Target: DUF6036 domain-containing protein

Target sequence: MGNVFNDDFRDFIRALNNHNVEYILVGGYAVILHGYRRVTGDMDIWVNRTKENYYKLARAFHEFRLPLFDMTEEKFLDVNSADVFSYGRPPVSIDIITELKGVEFNYAFSQAQLFEEEGLKIRFIHLNNLIEAKKAAGRHKDLDDIEKLTSDE

Starting minibinder sequence: MLDKYTLEELEIDLKFLAEDLENYREWAEEAIEKGDTKAAEYYLQAYENALREYRRRLEEYKRKKAQ

Structure prediction before any mutation:
């Protein structure tokens, strides 16, 4: 199997790692890393919603030369605002997620697994936490993913 | 929500926004020199957004300072 991520996505993850951003890769790429093939164009990055982590994330954005746009400290920390900040155009985008329904960040972070590609370590959500998040979301595609991820091995 | 920020929190935010403004201006200038008009427009839009946010925080900072 060839590489899972393109160069831009790997460069973004490298920037996150270089600045010690607390993040977990989730969503479609996490499903792929758990061994289930599907089409995905978005990289979904769940980040710890703290002031310290915001500035680490902002430094990573500067390294990657990605403008913050609407993701201000105020909006990032505001539990009543949007919980996703999107960068790029479909079908290729980076989504910064500040909350996953049904799963606590610090617990999921402690359970996260490592994937390695091109010498780069990528932190991604543990299977159990991925399933819990998809159950809480309850969308048709999430239920399809759950069925596939929980198939008898 | 800015009204709940302390003067120190606003100062930190203003400092980071000032760095954003400098970076976006420089990246836009680089794009213009290369003739990459799409990238130039992208970074100029980012600059305009950061300037708007800077003004909002500066206005709140001045308001709290006057108390």

All structures and binding effects here, however plausible, are computed rather than measured.

## Design 1

Is F16G+W27Y+Q45R likely to make the binder stickier toward the target?

Prediction: No, likely far less sticky. In the parent sequence, F16 rests against target Y55 and R59, W27 against H62 and R65, and Q45 against F69. The mutant has no reliable modelled placement. Deleting one aromatic ring and shrinking another plausibly removes too much contact surface.

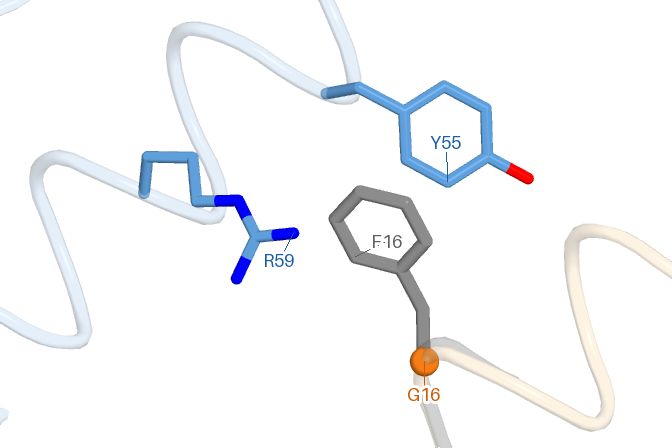
Binder F16G overlaid on the parent pose near target Y55 and R59, with the old side chain gray, the new orange and target residues blue. In every panel, a dashed line is a polar contact in that particular model; the discussion ignores those that don't recur across predictions.

## Design 2

Which direction does binding move with Y24R+A46K?

Prediction: Sharply downward. Binder Y24 lies against target P67 and hydrogen-bonds to the L68 backbone, while A46 meets P67 and F69. Long, charged side chains probably suit this nonpolar loop poorly, though no dependable pose emerges to show it.

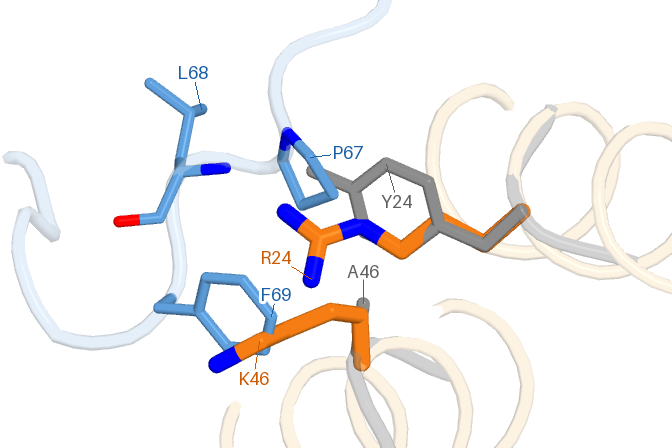
Y24R+A46K overlaid on the parent pose beside target P67, L68 and F69.

## Design 3

How does I12F+D20A rate as a change to binding?

Prediction: Very harmful, most likely. In helix 1 of the parent sequence, I12 touches target Y55 and D20 grazes L68. The mutant's position is uncertain. Phenylalanine may crowd Y55, or the polar group at position 20 may be missed.

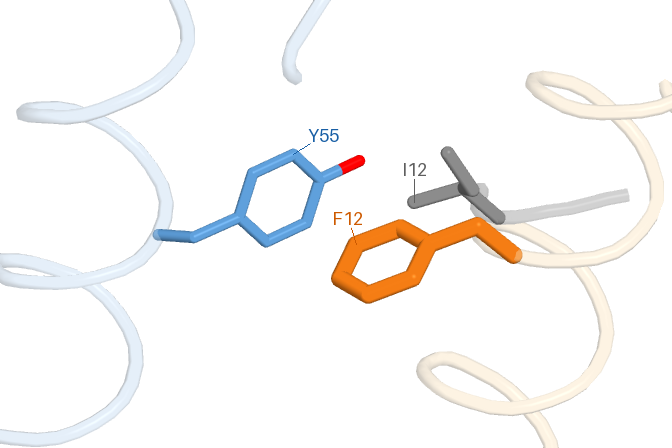
I12F beside target Y55.

## Design 4

Is M1S+N23L bad news for binding?

Prediction: No, good news: binding rises. At the binder's tip, S1 replaces methionine's packing against target E74 with a backbone hydrogen bond. N23 only skims target H62, whereas L23 settles against it, as binder F16 now does. Better nonpolar coverage of that ring may help. This design becomes the parent sequence.

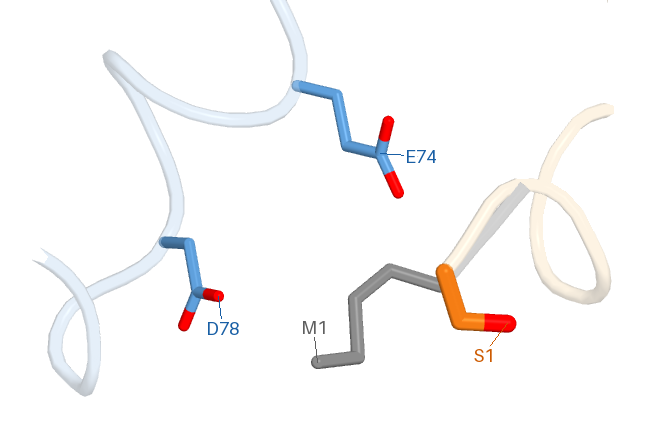
M1S near target E74 and D78.

## Design 5

Is K38R+A46L+R56Y likely to tighten the binder's grip?

Prediction: No, likely a much looser grip, with no trustworthy pose. Binder K38 has no lasting target contact to lose. Leucine may be too bulky where A46 meets target P67 and F69, and tyrosine lacks the charge behind R56's salt bridge to target E74.

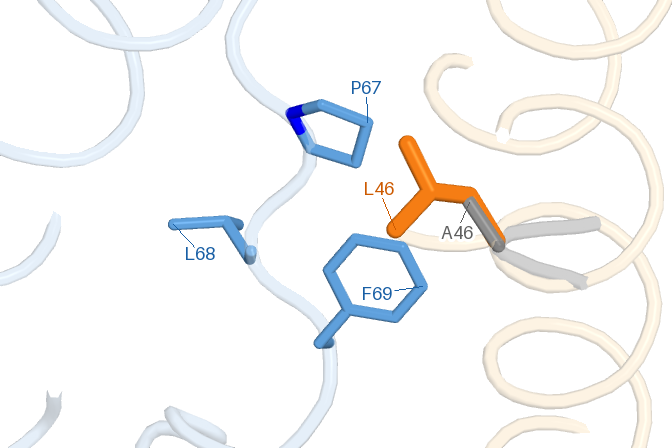
A46L overlaid on the parent pose beside target P67, L68 and F69.

## Design 6

Which way does binding go with D20N+Q45R+N49V?

Prediction: Upward. N20 keeps the hydrogen bond D20 now makes to target H62. R45 lies against target F69, which Q45 only brushes in the parent sequence. V49 gives up a hydrogen bond to the F69 backbone but still contacts that residue. Covering F69 better may outweigh both this loss and binder E53's new proximity to the like-charged target E74. All three mutations carry forward.

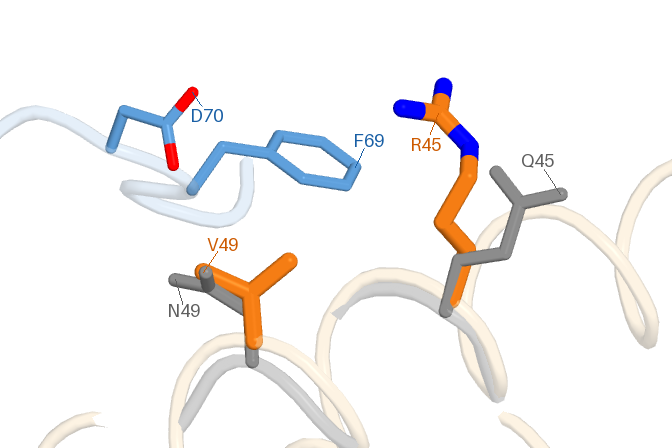
Q45R+N49V near target F69 and D70.

## Design 7

How should D13L+I32V+A46G be rated for binding?

Prediction: Beneficial, most likely. L13 only grazes target Y55 and E73, but removes a negative charge beside E73, plausibly easing repulsion. Position 32 stays off the interface, and G46 touches target P67 and F69 more lightly than alanine.

Binder Y5, F16 and Y42 gain contacts with target E73, Y54 and L66, respectively, while binder L2 loses E74 and E9 loses its salt bridge to K51. Credit cannot be separated, and all three mutations join the parent sequence.

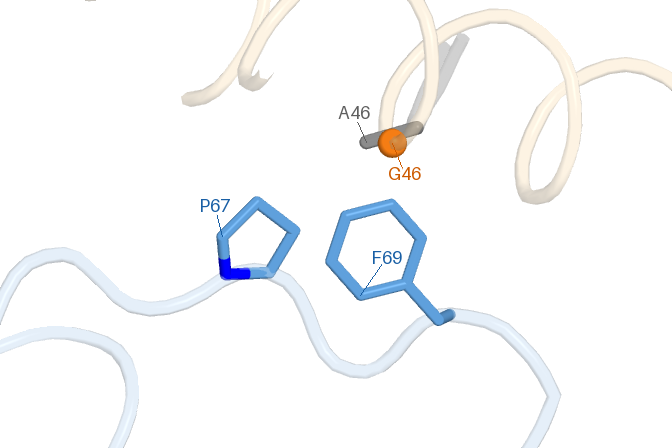
A46G beside target P67 and F69.

## Design 8

Does E19S+R45I+V49T spell trouble for binding?

Prediction: Yes, binding suffers greatly, and the binder finds no convincing placement. Serine cannot reproduce E19's salt bridge to target R59. In helix 2, both R45 and V49 lean on target F69, which a shorter isoleucine and a more polar threonine may cover less well.

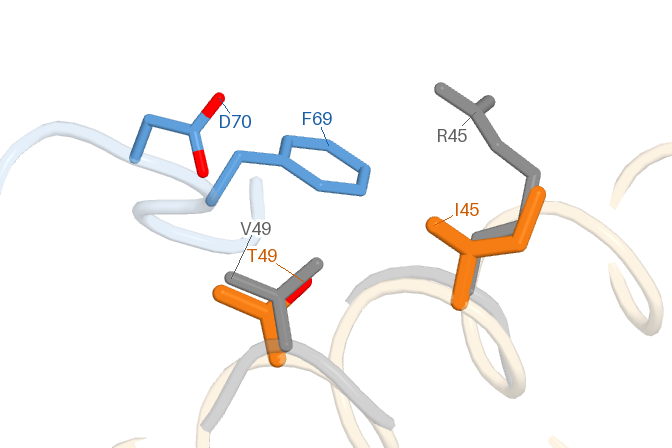
R45I+V49T overlaid on the parent pose near target F69 and D70.

## Design 9

Is F16Y+E30D+R57D likely to make the binder stickier?

Prediction: No, likely far less sticky, with the pose unresolved. Binder F16 nestles among target Y54, Y55, A58 and L68, where an added hydroxyl may fit badly. E30D shortens the partner of target R65, and R57D reverses the charge that pairs with target E74.

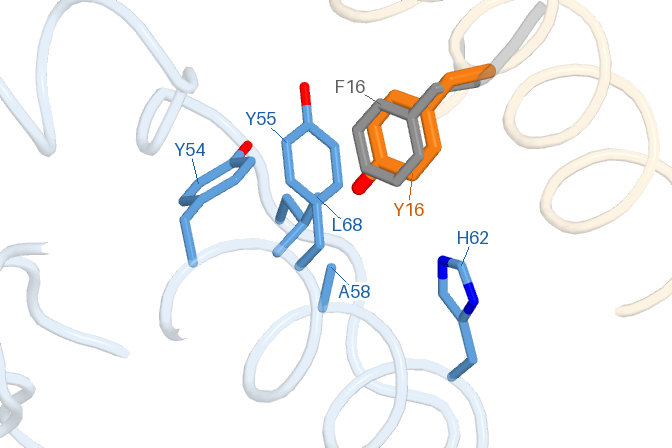
F16Y overlaid on the parent pose among target Y54, Y55, A58, H62 and L68.

## Design 10

Where does L13V+E19I+Y24V take binding?

Prediction: Steeply downward. V13 grazes the target much as leucine does. However, I19 loses the salt bridge to target R59, and V24 loses both the P67 contact and the L68 backbone hydrogen bond. Binder F16, Y42 and R45 also shed contacts, suggesting a wider loosening.

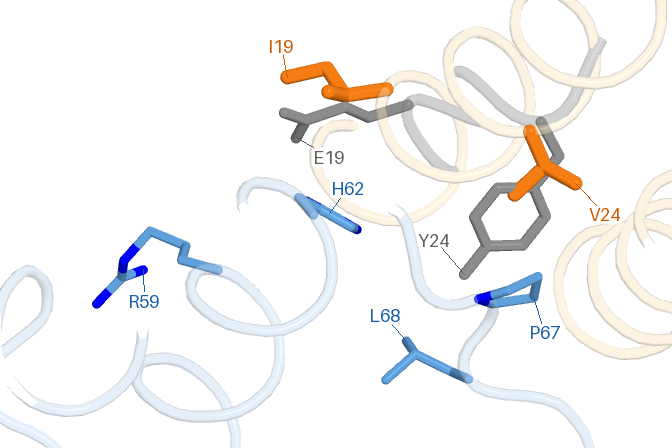
E19I+Y24V near target R59, H62, P67 and L68.

## Design 11

How does E9K+E19L+N20T rate for binding?

Prediction: Very harmful, most likely. Binder E9 only skims target K51, but K9 puts a like charge near it. L19 forfeits the bridge to target R59, while T20 preserves the hydrogen bond to H62. Poorer charge matching is a reasonable explanation, and binder Y5 also loses its bond to target E73.

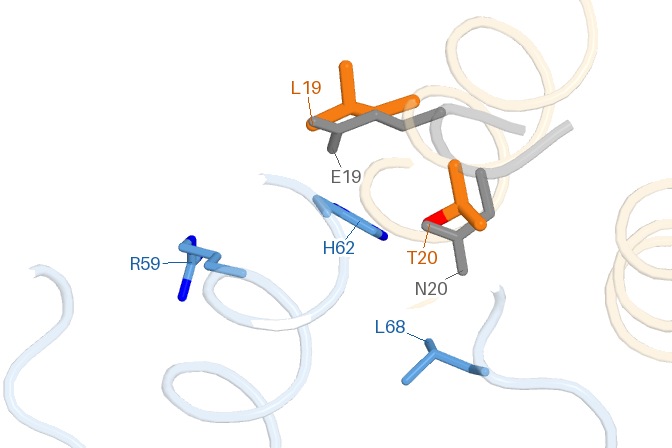
E19L+N20T near target R59, H62 and L68.

## Design 12

Is E19D+Y24V+R56V bad news for binding?

Prediction: Yes, binding falls a long way. All three positions let go of their target partners: R59 for position 19, P67 and L68 for 24, and E74 for 56. Aspartate keeps glutamate's charge yet makes no bridge, so reach appears to matter too.

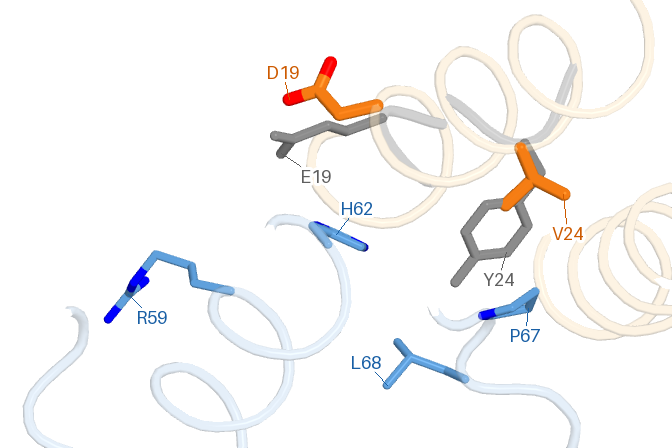
E19D+Y24V near target R59, H62, P67 and L68.

## Design 13

Is K4E+Y5W+Y43F likely to strengthen the binder's hold?

Prediction: No, likely a weaker hold. Position 4 stays clear of the target, and F43 meets target P67 as tyrosine does. W5 rests against target E73 without Y5's hydrogen bond. That loss may explain the decline, although binder L2 regains contact with target E74.

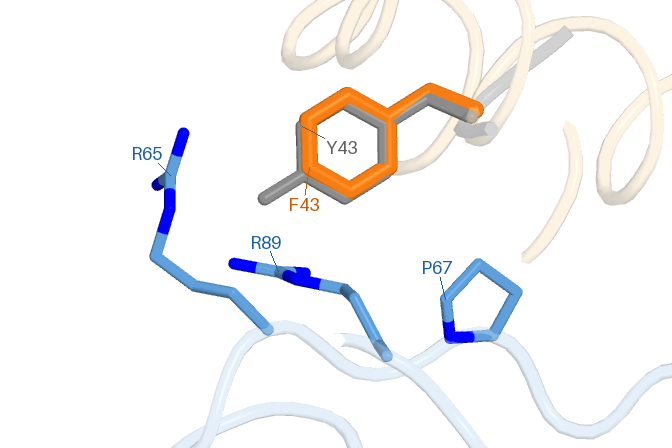
Y43F near target R65, P67 and R89.

## Design 14

Which direction does binding move with Y24V+W27Y+G46A?

Prediction: Far downward. V24 again loses target P67 and L68. Y27 keeps R65 and hydrogen-bonds to the H62 backbone, but lacks tryptophan's contacts with L66 and P67. A46 fits more closely against P67 and F69, apparently too little to offset the smaller side chains. Binder E19 also loses its bridge to target R59.

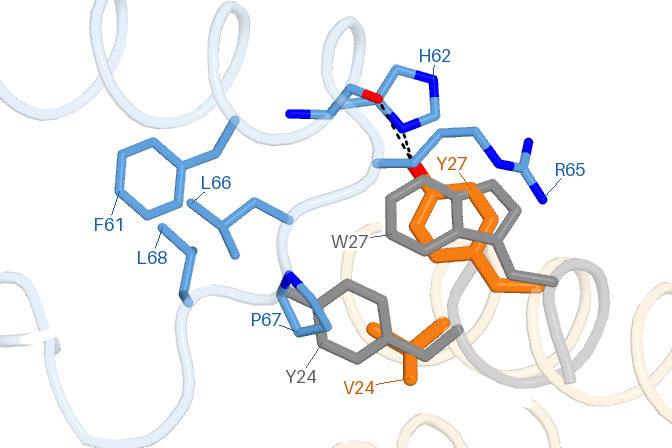
Y24V+W27Y near target F61, H62 and R65 through L68.

## Design 15

How should Y5F+Y24T+R45N be rated for binding?

Prediction: Very harmful, most likely, with no reliable pose. Phenylalanine lacks the hydroxyl Y5 offers target E73. Threonine is probably too short to replace Y24 at target P67 and L68, and asparagine offers F69 less surface than arginine.

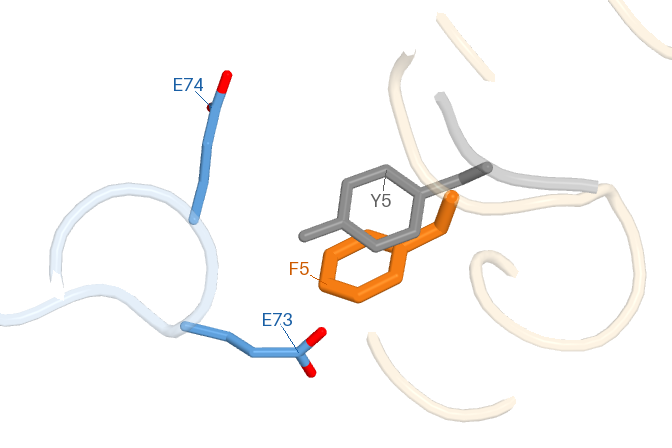
Y5F overlaid on the parent pose near target E73 and E74.

## Design 16

Does Y24W+E30D spell trouble for binding?

Prediction: Yes, binding suffers greatly, and the placement is uncertain. Tryptophan stays aromatic but may not reproduce Y24's fit against target P67 or its hydrogen bond to L68. Aspartate may fall short of E30's partner, target R65. Either mutation could be responsible.

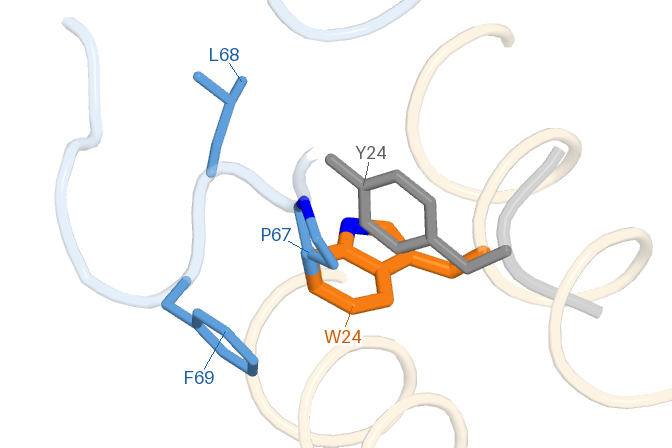
Y24W beside target P67, L68 and F69.

## What the predictions favor

Design 7 is the best overall, with a confidently modelled interface and predicted binding far above the start. It carries M1S+D13L+D20N+N23L+I32V+Q45R+A46G+N49V.

Final sequence: SLDKYTLEELEILLKFLAENLELYREWAEEAVEKGDTKAAEYYLRGYEVALREYRRRLEEYKRKKAQ

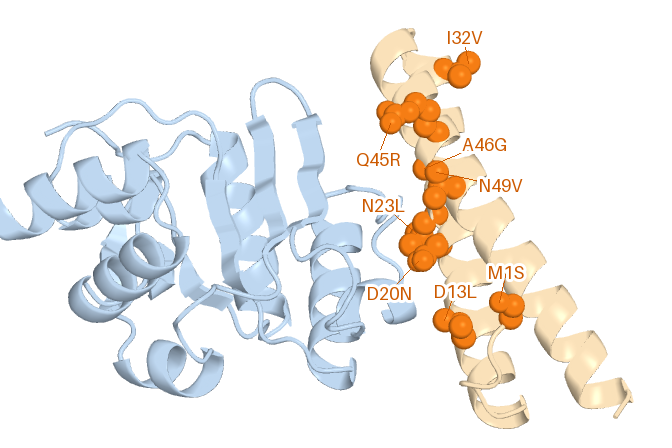
The final complex, with the target pale blue, the binder pale orange and side chains that differ from the start as orange spheres.

Because mutations come in groups, preferences at single positions are inferences. The predictions favor an aromatic core: binder F16 against target Y54, Y55, A58 and L68, with Y24, W27, Y42 and Y43 around the target's P67 loop. Target F69 suits a long side chain at binder position 45 and a compact nonpolar one at 49, with 46 kept tiny. Target H62 suits leucine at 23 and a hydrogen-bonding residue at 20.

Around that core, they favor opposite charges with enough reach: binder E19 and E30 for target R59 and R65, and binder R56 and R57 for target E74. Binder Y5 supplies a hydrogen bond to target E73. They disfavor replacing F16, Y24 or W27, adding bulk at 46, shortening or removing salt-bridge partners, and placing like charges beside target K51 or E73.